Scientist: The target is a polyketide cyclase from Streptomyces: MAPQRHRYRFHGHWDLDAAPDAVYATLEAVEDYPAWWPQISCARLDRHSGTLGVRSFLPHELRLTARERRRDPRARVLEAALDGDLTGRVRWSVLPHGTGSRARFEQDVELRDPGMRRWAPLARPVFRAAHSWVMRRGRRGLRRRLERPAAGI

The starting minibinder is: SKRYEFVKSLTPEQREILLKENEEAAAEFKEFIVKFIDEVLEVARKNVNSEEEEAEFFKWLRKGLKKELKILSEELDTVKAVEEVKKEEAAQ

In silico complex, binder last:
């Protein structure tokens, strides 16, 4: 078995005051993520995958490809396989919640970046913190994008 | 500038909402960084074997923190634009 010191599992949810279909549609439009998620860059390069850059308070941008594994608008589930500086799987599930939505995420990834791996014992808490910050900024960005039209009127 | 013109196109109420959002983001970052530094120092105390290794680790980390501060400084430029619009409108 390969060592597990570079493997991370994350899960949580974002609660949003927006309809589940609107939340799902926004999460489905990965090419538009940079418009609302400051740490994400994306460029589609071929028919198989999208290319993503993820930056945080870490020294360099992680570069990924994301291949669609599931796109299910009826169940409101999105799943992708990641490759590159992170390898693994990420999943969104969007559920009704109160008068709005709960966007649940599950991520099971291995950090492959050589620069991060050289600091292995210290880099683990740093990468967990970087992930947390990226997700906090994503939540704020999505809320601003979906809830701001109601507040801005 | 483009940001100045955008801010000028907003109502005073919309400008206040924008300022409050930026203030909240800055406060959130300050809180996050304090907690992050505390956690990193605790782990470093247990895992770093030399002052030289510790210095190299923090030099590497500092590069990343500078990049995040640049992202946040763009948000501060919005605050400056709002202040400029308010100042110019008061002088008119």
């Amino acid at each position: 078995m390969a060592p597990q010191r570079h493997r991370y599992r994350f899960h949580g949810h974002w609660d949003l005051d927006a309809a589940p279909d609107a939340v799902y549609a926004t999460l489905e439009a990965v090419e538009d993520y940079p418009a609302w998620w400051p740490q994400i860059s994306c460029a589609r390069l071929d028919r198989h995958s999208g290319t993503l850059g993820v930056r945080s308070f870490l020294p360099h941008e992680l570069r990924l490809t994301a291949r669609e594994r599931r796109r299910d608008p009826r169940a409101r589930v999105l799943e992708a396989a990641l490759d590159g500086d992170l390898t693994g799987r990420v999943r969104w599930s969007v559920l009704p919640h109160g008068t709005g939505s709960r966007a649940r995420f599950e991520q099971d990834v291995e950090l492959r970046d050589p620069g991060m791996r050289r600091w292995a014992p210290l880099a683990r808490p740093v990468f967990r913190a970087a992930h947390s910050w990226v997700m906090r900024r994503g939540r704020r960005g999505l809320r601003r994008r979906l809830e701001r039209p109601a507040a801005g009127i | 500038s483009k940001r100045y013109e955008f801010v000028k196109s907003l109502t005073p109420e919309q400008r206040e909402i924008l300022l409050k959002e930026n203030e909240e983001a800055a406060a959130e970052f300050k809180e996050f960084i304090v907690k992050f530094i505390d956690e990193v120092l605790e782990v470093a105390r247990k895992n770093v074997n030399s002052e030289e290794e510790e210095a190299e680790f923090f030099k590497w980390l500092r590069k990343g923190l500078k990049k995040e501060l640049k992202i946040l400084s763009e948000e501060l430029d919005t605050v400056k634009a709002v202040e400029e619009v308010k100042k110019e409108e008061a002088a008119q």

Colleague: All structures and binding effects here are computed, not measured.

Scientist: What does Q14H+K63V+E68F do to the binder?

Colleague: Q14 has no steady contact. K63 rests on the target's P59, while E68 meets its F57, hydrogen-bonds to W133 and pairs with R137. The variant is predicted to bind far worse, with no reliable pose. Losing E68's polar contacts may matter, but that replacement isn't isolated.

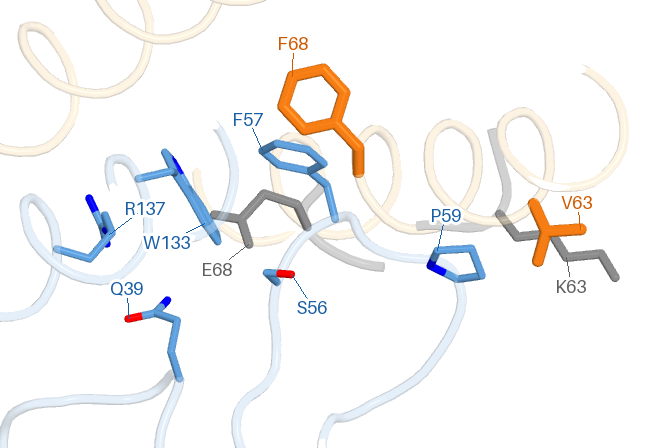
E68F and K63V near target F57, P59, W133 and R137, with old side chains gray, new ones orange and target residues blue. Only one of the repeated predictions is pictured each time, with dashes for its possible hydrogen bonds; the text counts only contacts that most of the models share.

Scientist: And E28Y+I71M?

Colleague: E28 forms a salt bridge with target R140, and I71 touches target R55. Predicted binding is much weaker, again without a dependable pose. Tyrosine cannot supply the charge that pairs with R140, a plausible cause.

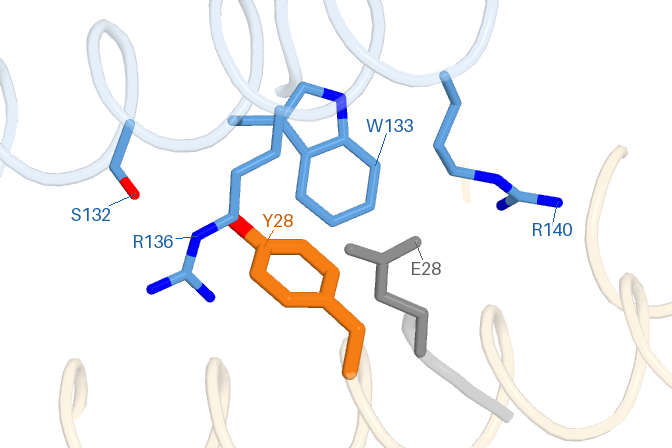
E28Y near target W133, R136 and R140.

Scientist: What about E28L+F32L+F57H+L65F?

Colleague: E28 pairs with target R140, and F32 lies against target F57, A129, W133 and R136. The binder's own F57 covers target W119, L122 and V126, while L65 contacts target F57, including through a backbone hydrogen bond. This scores far below the start. The placement is uncertain, but charge pairing and hydrophobic fit probably both suffer.

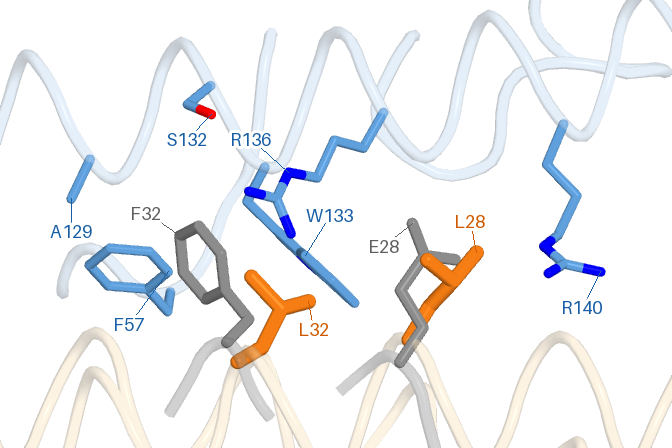
F32L and E28L, overlaid on the earlier pose, near target F57, W133 and R140.

Scientist: How does E53D+I71M fare?

Colleague: E53 grazes target W119, and I71 touches target R55. The pair is predicted to be neutral, so the start stays. Methionine also reaches target P38, but binder E68 loses its bridge to R137, perhaps cancelling the gain.

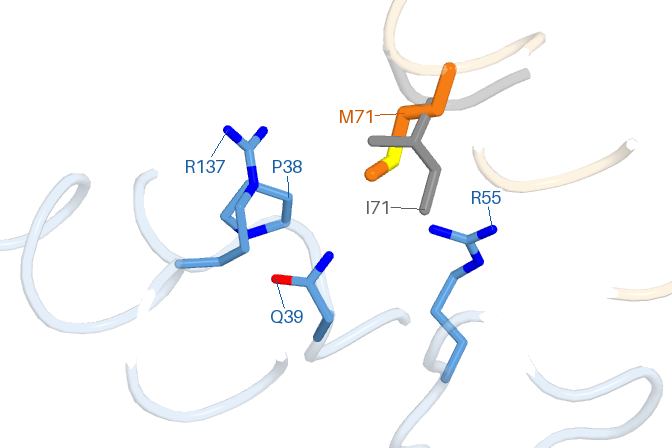
I71M near target P38 and R55.

Scientist: And F29I+F57L+A81D?

Colleague: F29 leans on target W133, binder F57 covers target W119, L122 and V126, and A81 has no lasting contact. This round is predicted to impair binding. I29 keeps W133 and binder E68 gains target Q39 and S56, but L57 misses V126. Smaller side chains may fill these hydrophobic sites less well.

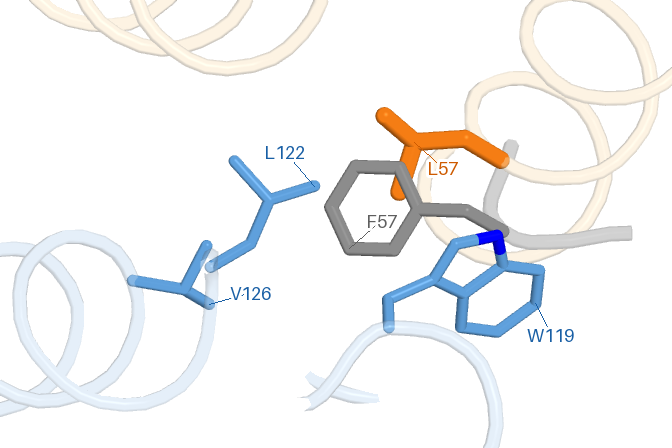
Binder F57L near target W119, L122 and V126.

Scientist: What happens with F29S+V43L?

Colleague: F29 meets target W133, and V43 meets target L122 and P125. The combination is predicted to be strongly deleterious. With no trustworthy pose, lost aromatic packing and crowding by leucine are only guesses.

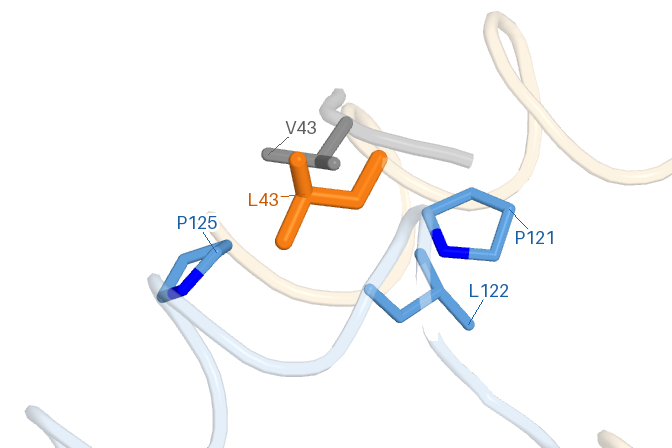
V43L near target P121, L122 and P125.

Scientist: And V40M+I71L?

Colleague: V40 only brushes target V126, and I71 touches target R55. This is predicted to bind better and becomes the best design so far. M40 settles against target P125 and V126, L71 keeps R55, and binder E68 gains a hydrogen bond to target Q39. Methionine's reach into that hydrophobic patch may help outweigh losing binder F36's contact with V126 and L65's backbone hydrogen bond.

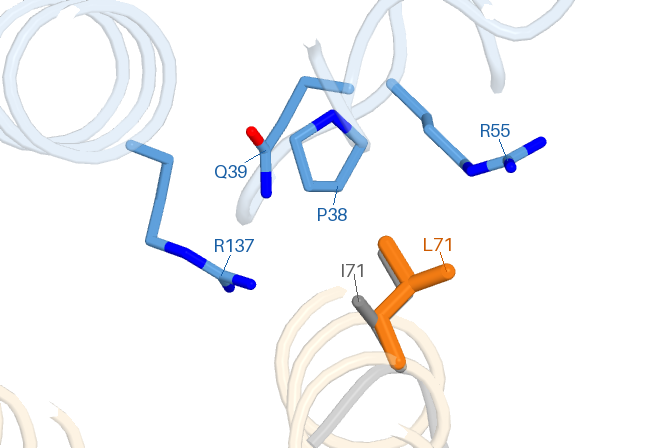
I71L near target P38 and R55.

Scientist: From that design, what does F29N+K63E do?

Colleague: F29 rests on target W133, and K63 on target P59. Predicted binding is weaker. The binder shifts: N29 hydrogen-bonds to target R136, E63 skims target F57, and binder F57 leaves W119 and V126. The lost hydrophobic packing probably costs more than the new polar contacts repay.

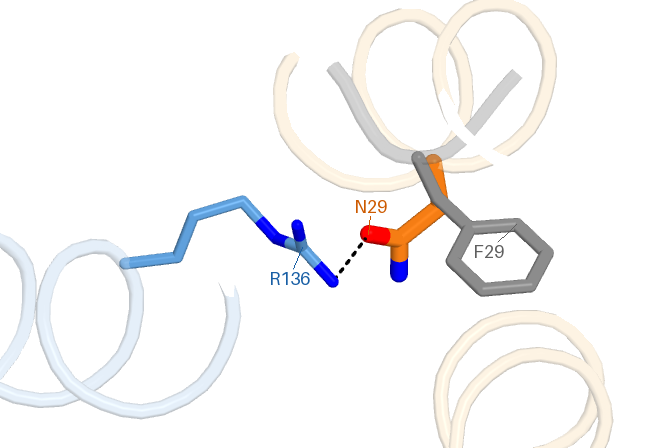
F29N near target R136, with the old binder overlaid on the new pose.

Scientist: How about E5A+K35S+V43A+L71I?

Colleague: E5 and K35 lack steady contacts, V43 touches target L122 and P125, and L71 touches target R55. It scores level with the best design so far and isn't kept. I71 retains R55 while A43 nearly loses its partners, suggesting that valine's packing there is dispensable.

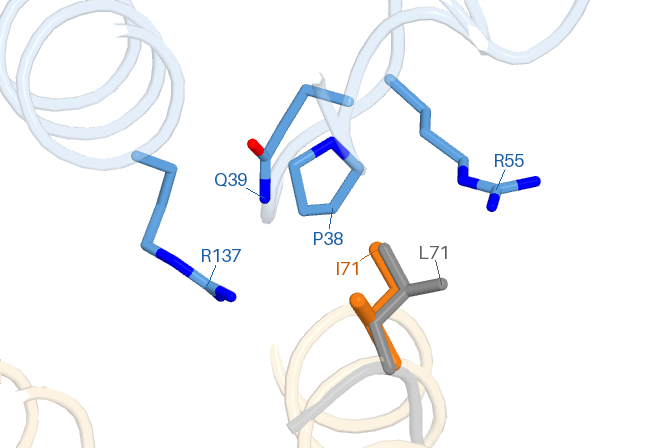
L71I near target P38 and R55.

Scientist: And F29Y+M40I+E53D+E75R?

Colleague: F29 contacts target W133, M40 target P125 and V126, and E53 target W119, while E75 pairs with target R137. The variant is predicted to bind much worse. Y29 and I40 keep their partners and D53 loosens, but R75 puts a positive charge beside R137. That repulsion is the likeliest explanation.

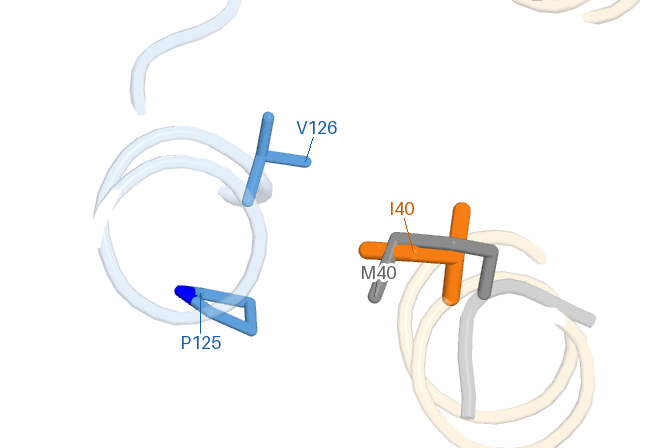
M40I near target P125 and V126.

Scientist: What comes of E24S+E28D+I33E+E53M?

Colleague: E24 grazes target R140 and E28 pairs with it, while I33 touches target F57 and E53 target W119. Predicted binding is essentially unchanged, so none is carried forward. In a shifted pose, S24 hydrogen-bonds to target R144, D28 bridges target R137 and R140, and M53 keeps W119. E33 loses contact and binder F29 leaves W133, so polar gains may balance packing losses.

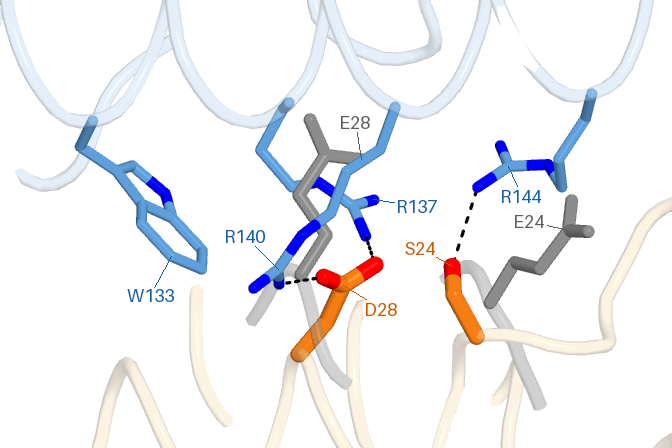
E28D and E24S near target R137, R140 and R144, with the old binder overlaid on the new pose.

Scientist: And E21D+L41A+N47S?

Colleague: E21 pairs with target R144 and R148, L41 has no steady partner, and N47 touches target P121 and L122. This is predicted to improve binding greatly and becomes the best design so far. D21 keeps both salt bridges and adds a bridge and a backbone hydrogen bond to target R140. S47 retains P121, and A41 still lacks a partner. The shorter acid may fit the arginine cluster better, though its effect isn't isolated.

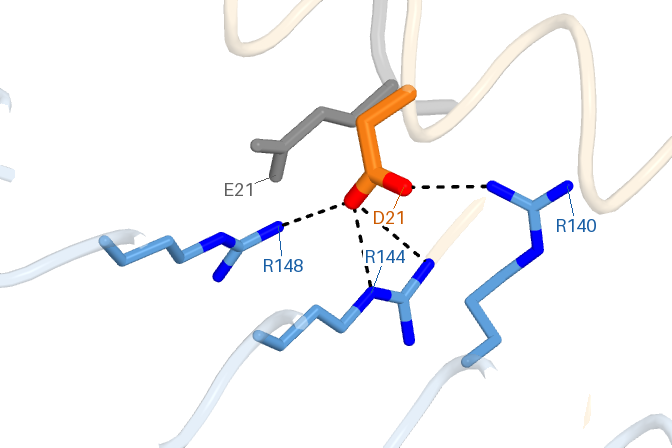
E21D near target R140, R144 and R148.

Scientist: Building on that, what about N22K+K67F?

Colleague: N22 lightly touches target R144 and R148, and K67 hydrogen-bonds to the backbone of target P59. The round is predicted to be neutral and isn't kept. F67 lies against target Q39 and R55, but K22 sits near R144, where repulsion may offset the new packing.

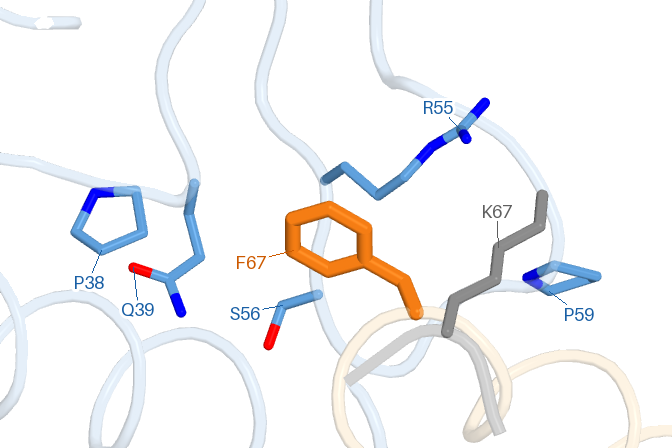
K67F near target Q39, R55 and P59.

Scientist: And N22K+F29N+V43A+K67F?

Colleague: N22 and K67 start with those same contacts, F29 meets target W133, and V43 target L122. This scores above the best design so far and replaces it. F67 now covers target Q39, R55 and S56, K22 has no steady contact, N29 stays on W133, and A43 just brushes L122. Binder E68 gains a hydrogen bond to S56. Adding F29N+V43A is what separates this from the previous round, perhaps by letting the binder seat differently. Both appear in earlier rounds that bring no predicted gain, so context seems to matter.

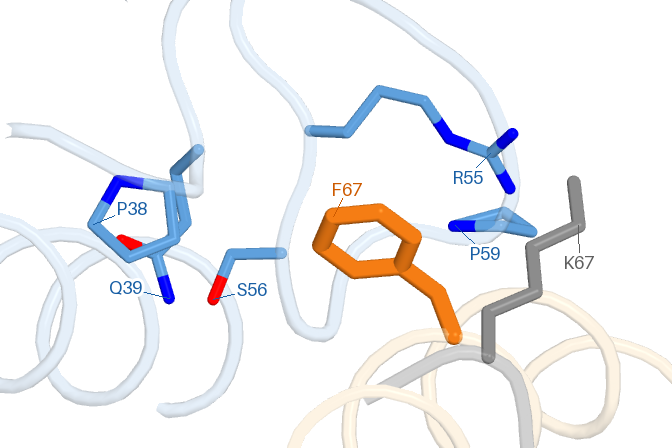
K67F near target Q39, R55 and S56.

Scientist: From there, what does F32V+K63W do?

Colleague: F32 nestles against target F57, A129 and W133, and K63 touches target P59. The pair is predicted to be deleterious. W63 spreads over target F57, L58 and P59, but the pose shifts, V32 meets target R137 instead, and binder D21 and E24 lose their bridges to R140. The ring at position 32 probably helps hold the binder in register.

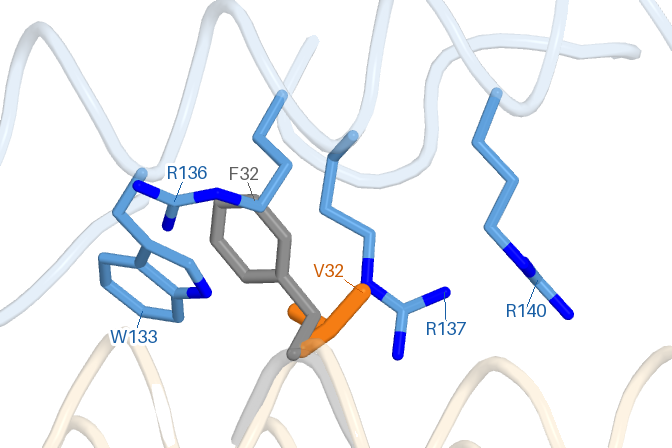
F32V near target W133, R137 and R140, with the old binder overlaid on the new pose.

Scientist: Which design is best overall?

Colleague: The one carrying E21D+N22K+F29N+V40M+L41A+V43A+N47S+K67F+I71L, which has a confidently modelled interface and is predicted to bind far better than the start: SKRYEFVKSLTPEQREILLKDKEEAAAENKEFIVKFIDEMAEAARKSVNSEEEEAEFFKWLRKGLKFELKLLSEELDTVKAVEEVKKEEAAQ

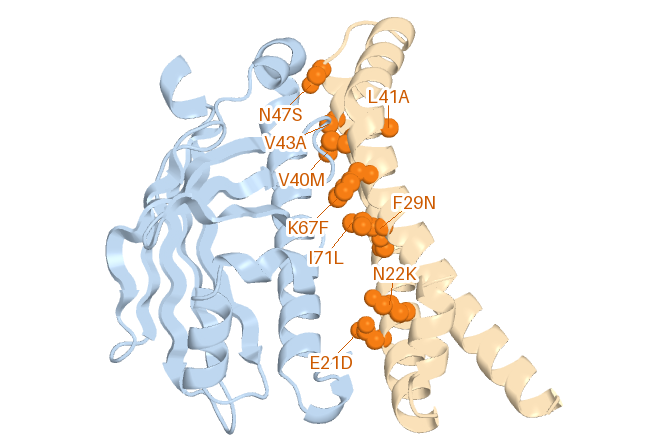
The whole complex, with the target pale blue, the binder pale orange and side chains that differ from the start as orange spheres.

Scientist: What does this target want from a binder?

Colleague: The predictions favor acids at binder positions 21, 28 and 75, facing the target's R137, R140 and R144, and a hydrogen-bonding glutamate at 68. They favor aromatic rings at 32, 36, 57 and 60 against the hydrophobic surface around target F57, W119 and W133, with methionine at 40 reaching P125 and V126. Phenylalanine at 67 and smaller residues at 29 and 43 suit it in combination. They disfavor positive charge beside the target's arginines, uncharged replacements at 28 or 68, and shrinking binder F32 or F57, although each of these lessons rests on replacements made together.